Side-chain changes in a minibinder against a Suppressor of forked protein

The site poses a problem of mixed chemistry. Its helices present hydrophobic side chains among lysines, and the adjoining loop places serines next to a leucine. A binder has to cover nonpolar surface while accommodating the charges and hydroxyl groups beside it. The target is a Suppressor of forked domain-containing protein from Xenopus laevis, possibly a single domain of it, and the binder is a helical protein of 74 residues.

Target sequence: MLADVDVISKFAQLEFQLGDTERAKALFESTLSSYPKRTDLWSVYIDMMVKHGSQQEVRDIFERVIHLSLAAKKIKFFFKRYLKYEKKHGSTESVQAMKEKALQYVESQSSLAAT

Starting binder: SSAEVRRLVRRVQGLLREHRRVVAAGDMDVERLGDIYIKREKALARIGKILSPRQFEAVKAAIRAHAAREAAND

Modelled complex:
Amino acid sequence: MLADVDVISKFAQLEFQLGDTERAKALFESTLSSYPKRTDLWSVYIDMMVKHGSQQEVRDIFERVIHLSLAAKKIKFFFKRYLKYEKKHGSTESVQAMKEKALQYVESQSSLAAT
Amino acid sequence: SSAEVRRLVRRVQGLLREHRRVVAAGDMDVERLGDIYIKREKALARIGKILSPRQFEAVKAAIRAHAAREAAND
């Protein structure tokens, strides 16, 4: 059965709204285990955790996403969101750390890197 | 296609200069860094589609050498 990932995402969002955060997290985690590069699902999970979860939980999800093997446009999108999150919820130090992570990512992924 | 490769090489060289400026800035602009990266990799991919693998490696080496010389002169 090709699971309807959008239906599963909707049910998990409803579980968050009804206060059953652990079941909602389990649904997202199970779905993303099967579809680890569905960046739309990662985005919804981040949104729900920003609203309902702790800052550490949000940072843990962001750290997982930025280490996925994603296309450059998609990873840029998540770095931009993570930086925005740290500007609102972090410190000058955590914002600077995110900028350094972005630089390290670019340097590590460059096709111009010498062997 | 030789003219196109030369235009793309100049574009990559300019993007590498801009990358150095963004990194050197006191307040690093991460969004601009990402845009430069995407544009640079796209231009390199286009060069790689035009050239043979051996030619592409030679061009990439030349681009790296040029960027190193420019960085040393900053």

All structures and binding effects described here are computed, not measured. Each design changes binder residues in the incumbent, the best design so far, and is compared with it.

Design 1. D27→W + E31→D ranks lower than the start. In the incumbent, D27 in a binder loop forms a salt bridge with target K99, and E31 on helix 2 forms one with target K80. The variant cannot be placed reliably on the target. Tryptophan removes a charge and aspartate shortens the reach of another, so either could be responsible.

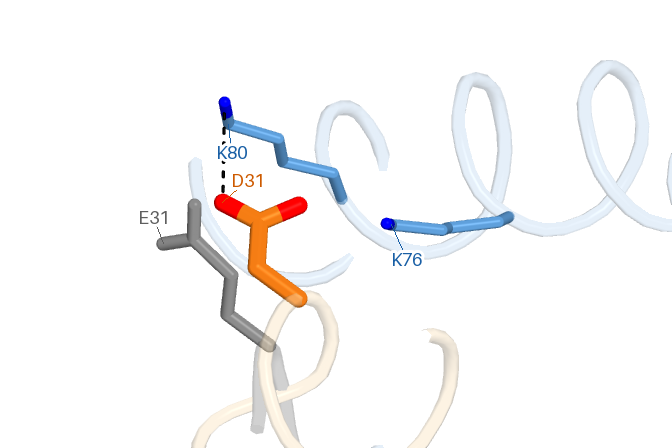
E31→D near target K76 and K80, with the old side chain gray, the new one orange and target residues blue. These views use one predicted model apiece and draw its polar contacts as dashes; a bond that most other predictions lack is treated as absent in the text.

Design 2. R11→E + Y37→H improves predicted binding and becomes the incumbent. Position 11 on helix 1 has no persistent contact with the target in either form. On helix 2, the smaller H37 keeps the tyrosine's contacts with target V106 and Q109 but leaves A72. Binder M28 also loses its backbone hydrogen bond to target K99. These contacts do not explain the gain, and neither change is isolated.

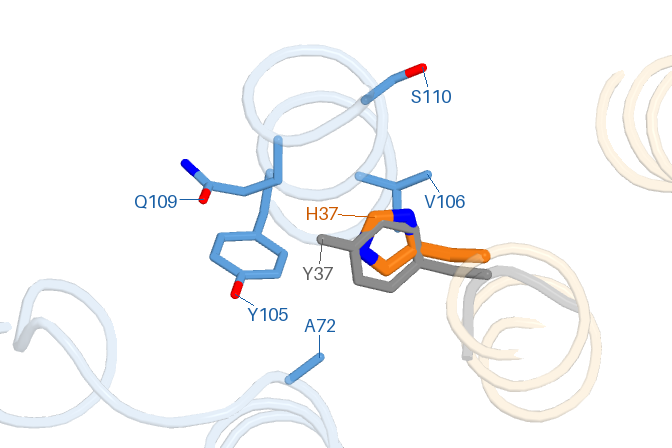
Y37→H with target A72, Y105, V106, Q109 and S110.

Design 3. M28→I + R40→K ranks higher, and both changes carry forward. In the loop, I28 rests against target K99 and L103 as methionine did. On helix 2, R40 only grazed target V106, S110 and L112, whereas K40 hydrogen-bonds to S110. Binder H19 gains a hydrogen bond to target E107, while E31 and L33 gain contact with target K80 and A102, respectively. The benefit may be spread across these adjustments.

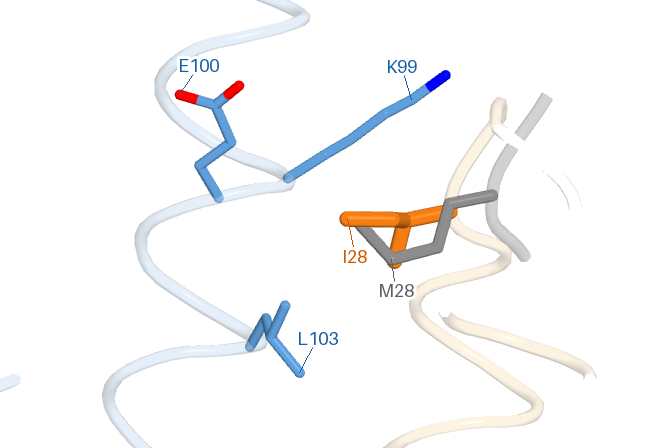
M28→I beside target K99, E100 and L103.

Design 4. With E41→L + R64→N, predicted binding is sharply reduced. E41 on helix 2 had hydrogen-bonded to the side chain and backbone of target S111, and R64 on helix 3 to the backbone of target L112. No dependable binding geometry emerges for the variant. Leucine's side chain cannot hydrogen-bond and asparagine is much shorter than arginine, so both holds on the target loop are plausibly weakened.

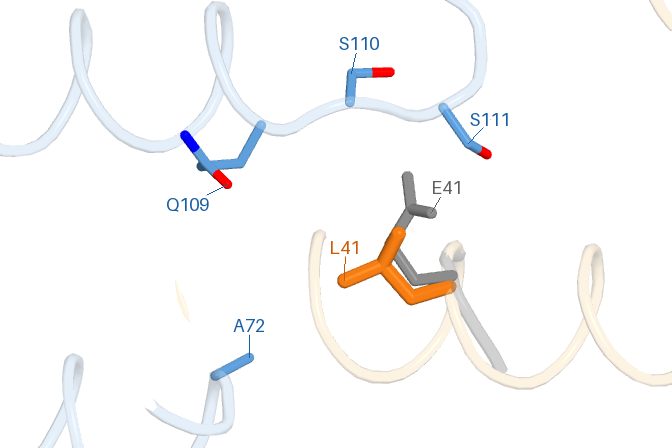
E41→L overlaid on the incumbent's pose, with target A72, Q109, S110 and S111.

Design 5. L44→F + K60→R is computed to be strongly unfavorable. L44 on helix 2 and K60 on helix 3 both touch target L112 in the incumbent, while the variant's placement is uncertain. Both replacements are bulkier and may crowd the space this leucine occupies.

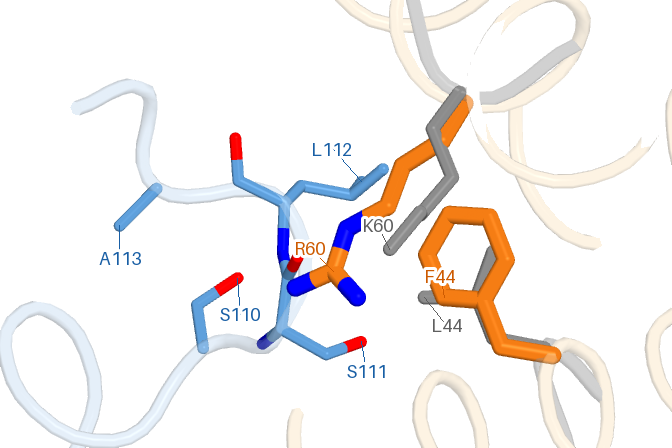
L44→F + K60→R overlaid on the incumbent's pose, around target S110, S111, L112 and A113.

Design 6. L16→I + K40→Q leaves predicted binding essentially unchanged, and the incumbent stays. I16 on helix 1 preserves the contact with target L112. Q40 gives up the hydrogen bond to target S110 and only brushes the loop, while binder H19 settles against target E107. The K40 hydrogen bond therefore seems dispensable, unless other shifts offset its loss.

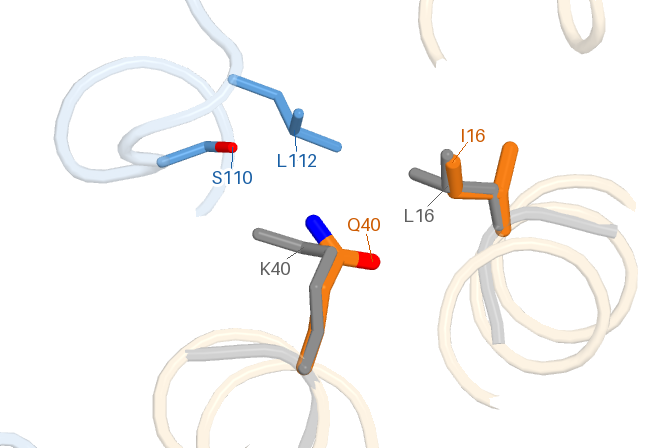
L16→I + K40→Q near target S110 and L112.

Design 7. L44→M + R64→F ranks far lower. Both original residues contact target L112, and R64 also reaches target A114. The variant has no trustworthy pose. Phenylalanine cannot reproduce arginine's hydrogen bond to the L112 backbone, a plausible cost, although methionine may also fit poorly.

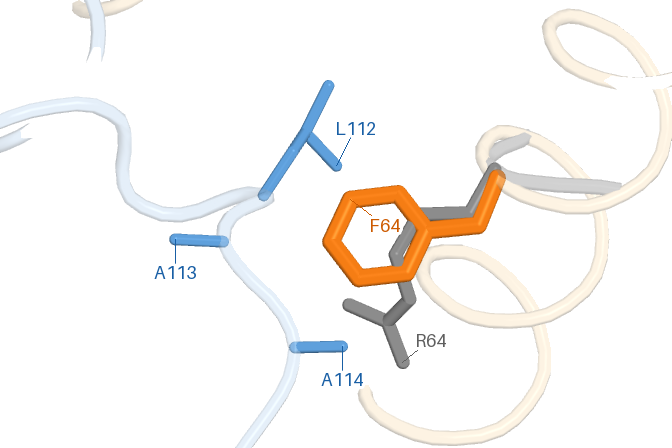
R64→F overlaid on the incumbent's pose, with target L112, A113 and A114.

Design 8. Predicted binding is reduced for E31→D + I38→Y. In the incumbent, E31 forms salt bridges with target K76 and K80, and I38 on helix 2 lies against target A72 and K73. Neither replacement keeps a lasting contact. Binder D35 also loses its salt bridge to target K76, and R64 leaves target A114. Aspartate is probably too short to reach the lysines, and tyrosine may be too large for the isoleucine's place.

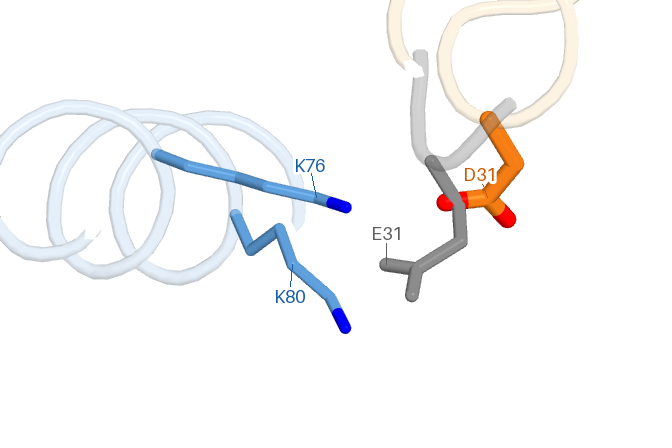
E31→D with target K76 and K80.

Design 9. H19→Y + E41→I is computed to be unfavorable. Y19 on helix 1 keeps the hydrogen bond to target E107 and adds contact with target L103, which binder V23 loses. I41 merely skims target A72, abandoning the hydrogen bonds to S111. Those from binder K40 to target S110 and from R64 to target L112 vanish too. Loosening of the target loop likely outweighs the gains, including a new contact between binder I38 and target K76.

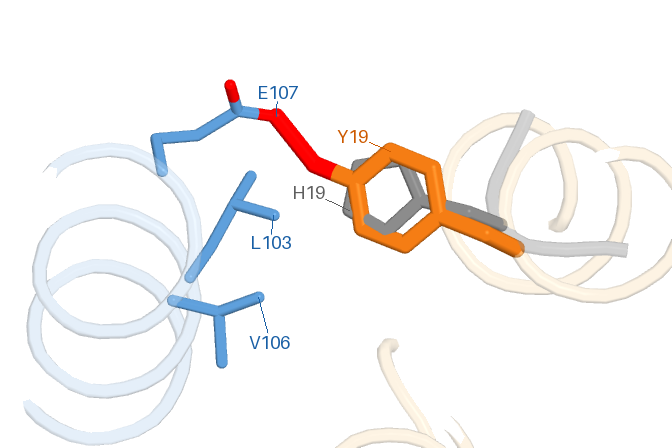
H19→Y beside target L103, V106 and E107.

Design 10. H19→W + K60→W ranks much lower. H19 had hydrogen-bonded to target E107 and K60 had rested against target L112, but the variant's position is too uncertain to assign contacts. An indole ring may be too bulky at either site.

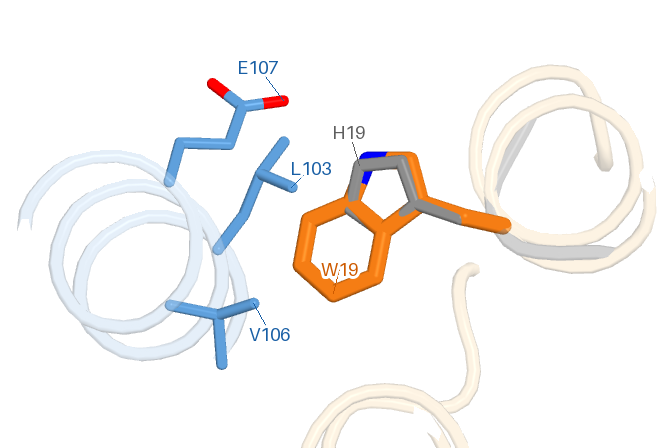
H19→W overlaid on the incumbent's pose, with target L103, V106 and E107.

Design 11. G34→L is computed to be favorable and joins the incumbent. Glycine, on helix 2, scarcely reached target K76. Leucine fits against target K76, F79 and Y105, and binder E31 and I38 gain contact with K76, although H19 loses its hydrogen bond to target E107. This lone change earns the credit, probably by filling a hydrophobic gap between the aromatic rings and the lysine's aliphatic stem. Leucine also favors a helix more than glycine does.

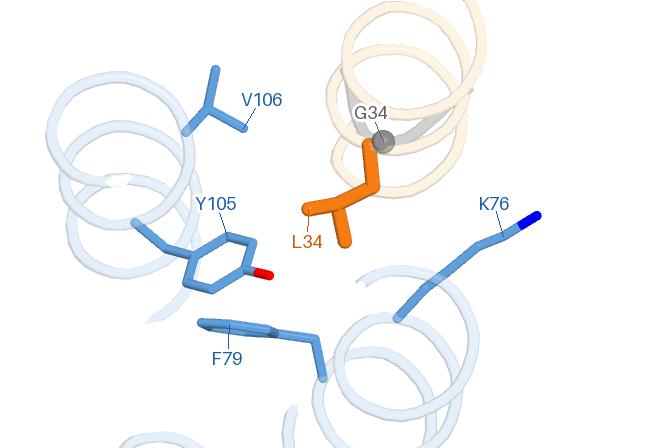
G34→L among target K76, F79, Y105 and V106.

Design 12. L16→W + E41→H reduces predicted binding. W16 still touches target L112. H41, however, makes no consistent contact where glutamate hydrogen-bonded to target S111, and binder K40 loses its bond to target S110. Polarity alone seems insufficient at position 41, where glutamate's reach and carboxylate may matter, though W16 could share the cost.

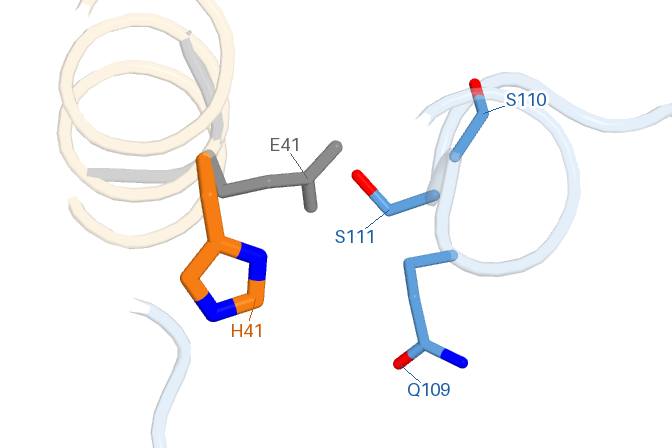
E41→H near target Q109, S110 and S111.

Design 13. For L16→M + E31→W, predicted binding is greatly reduced. M16 retains the contact with target L112. W31 lies against target K80 and L83 but forfeits the salt bridges to K76 and K80. The lost charge pairing is the likelier cause, suggesting that nonpolar contact is a poor substitute here.

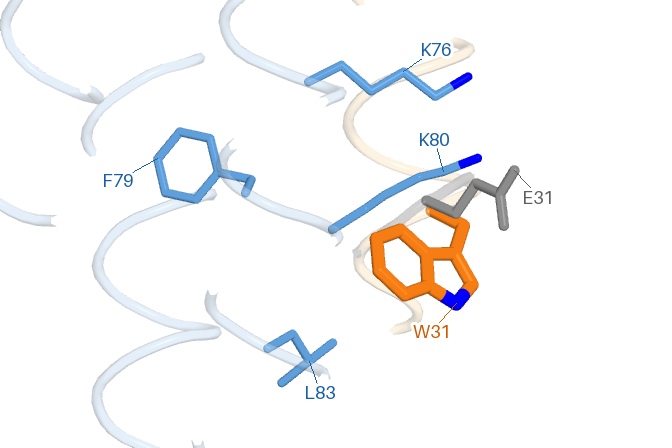
E31→W with target K76, F79, K80 and L83.

Design 14. I28→H + I38→K ranks far below the incumbent. H28 keeps the contact with target K99 and adds L103. K38 still touches target A72 and K73, but brings a positive charge close to K76. Binder E31 loses its salt bridge and contact with that lysine, and L33 leaves target A102, while H37 gains target Y105. Repulsion at K76 is a reasonable explanation, though it is not isolated.

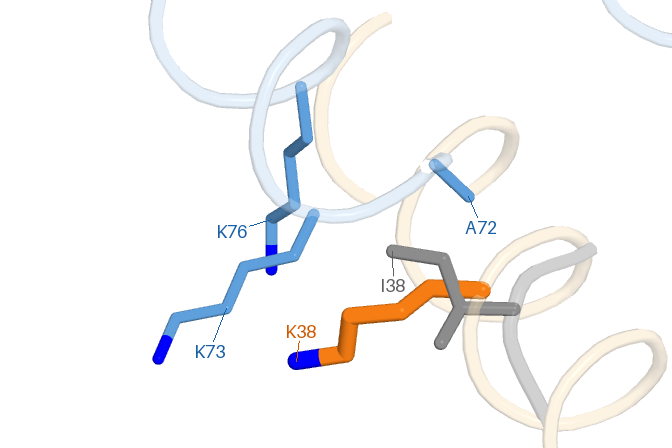
I38→K beside target A72, K73 and K76.

Design 15. L34→Y + R64→G ranks lower. Y34 keeps leucine's partners and extends to target I75, A102 and V106, while binder I38 loses target K76. G64 gives up both the contact and the backbone hydrogen bond with target L112. Losing arginine may outweigh the broader aromatic contact, so tyrosine's own effect remains unresolved.

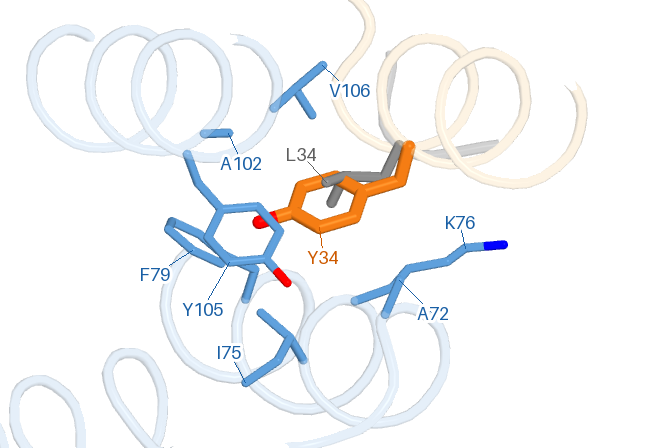
L34→Y among target A72, I75, K76, F79, A102, Y105 and V106.

Design 16. I63→L leaves predicted binding about the same and is not retained. Both isomers contact target L112 from helix 3, which suggests that this position tolerates a shift in branching.

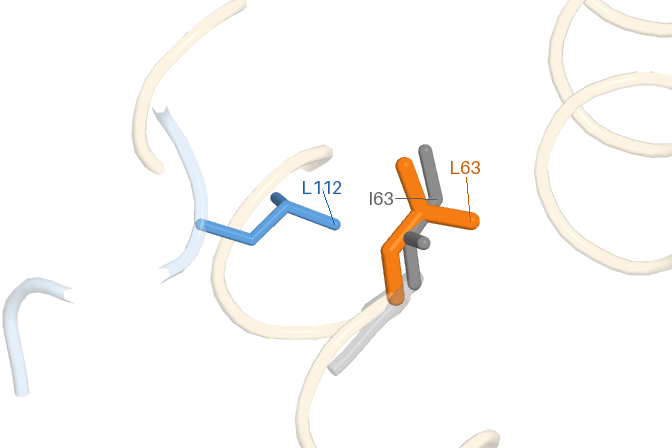
I63→L next to target L112.

The best design overall is design 11, carrying R11→E + M28→I + G34→L + Y37→H + R40→K. It ranks far higher than the start, and its interface is predicted with confidence.

Final binder: SSAEVRRLVREVQGLLREHRRVVAAGDIDVERLLDIHIKKEKALARIGKILSPRQFEAVKAAIRAHAAREAAND

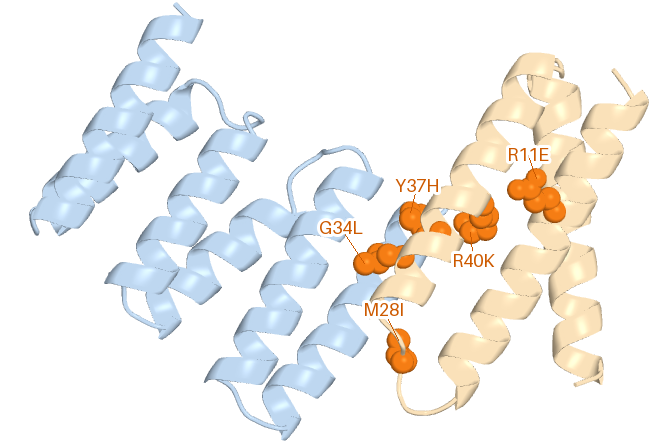
The final complex, with the target pale blue, the binder pale orange and the side chains that differ from the start as orange spheres.

Along the target's helices, the predictions favor a hydrophobic face edged with acids. Binder L34 against target F79 and Y105 has the most direct support. V23, V30, L33 and I38 extend that face, and H37 meets target V106 and Q109. Binder E31 pairs with target K76 and K80, D35 with K76, and D27 with K99.

At the target loop, the predictions favor glutamate at binder position 41 for S111 and arginine at 64 for the L112 backbone. Binder L16, L44, K60 and I63 surround the L112 side chain, with conservative swaps apparently tolerated at 16 and 63. They disfavor shortening or neutralizing E31, replacing E41 or R64, placing a positive charge at 38, and adding bulk at 44 or 60. These cautions all come from paired changes, so the cost at each position is inferred.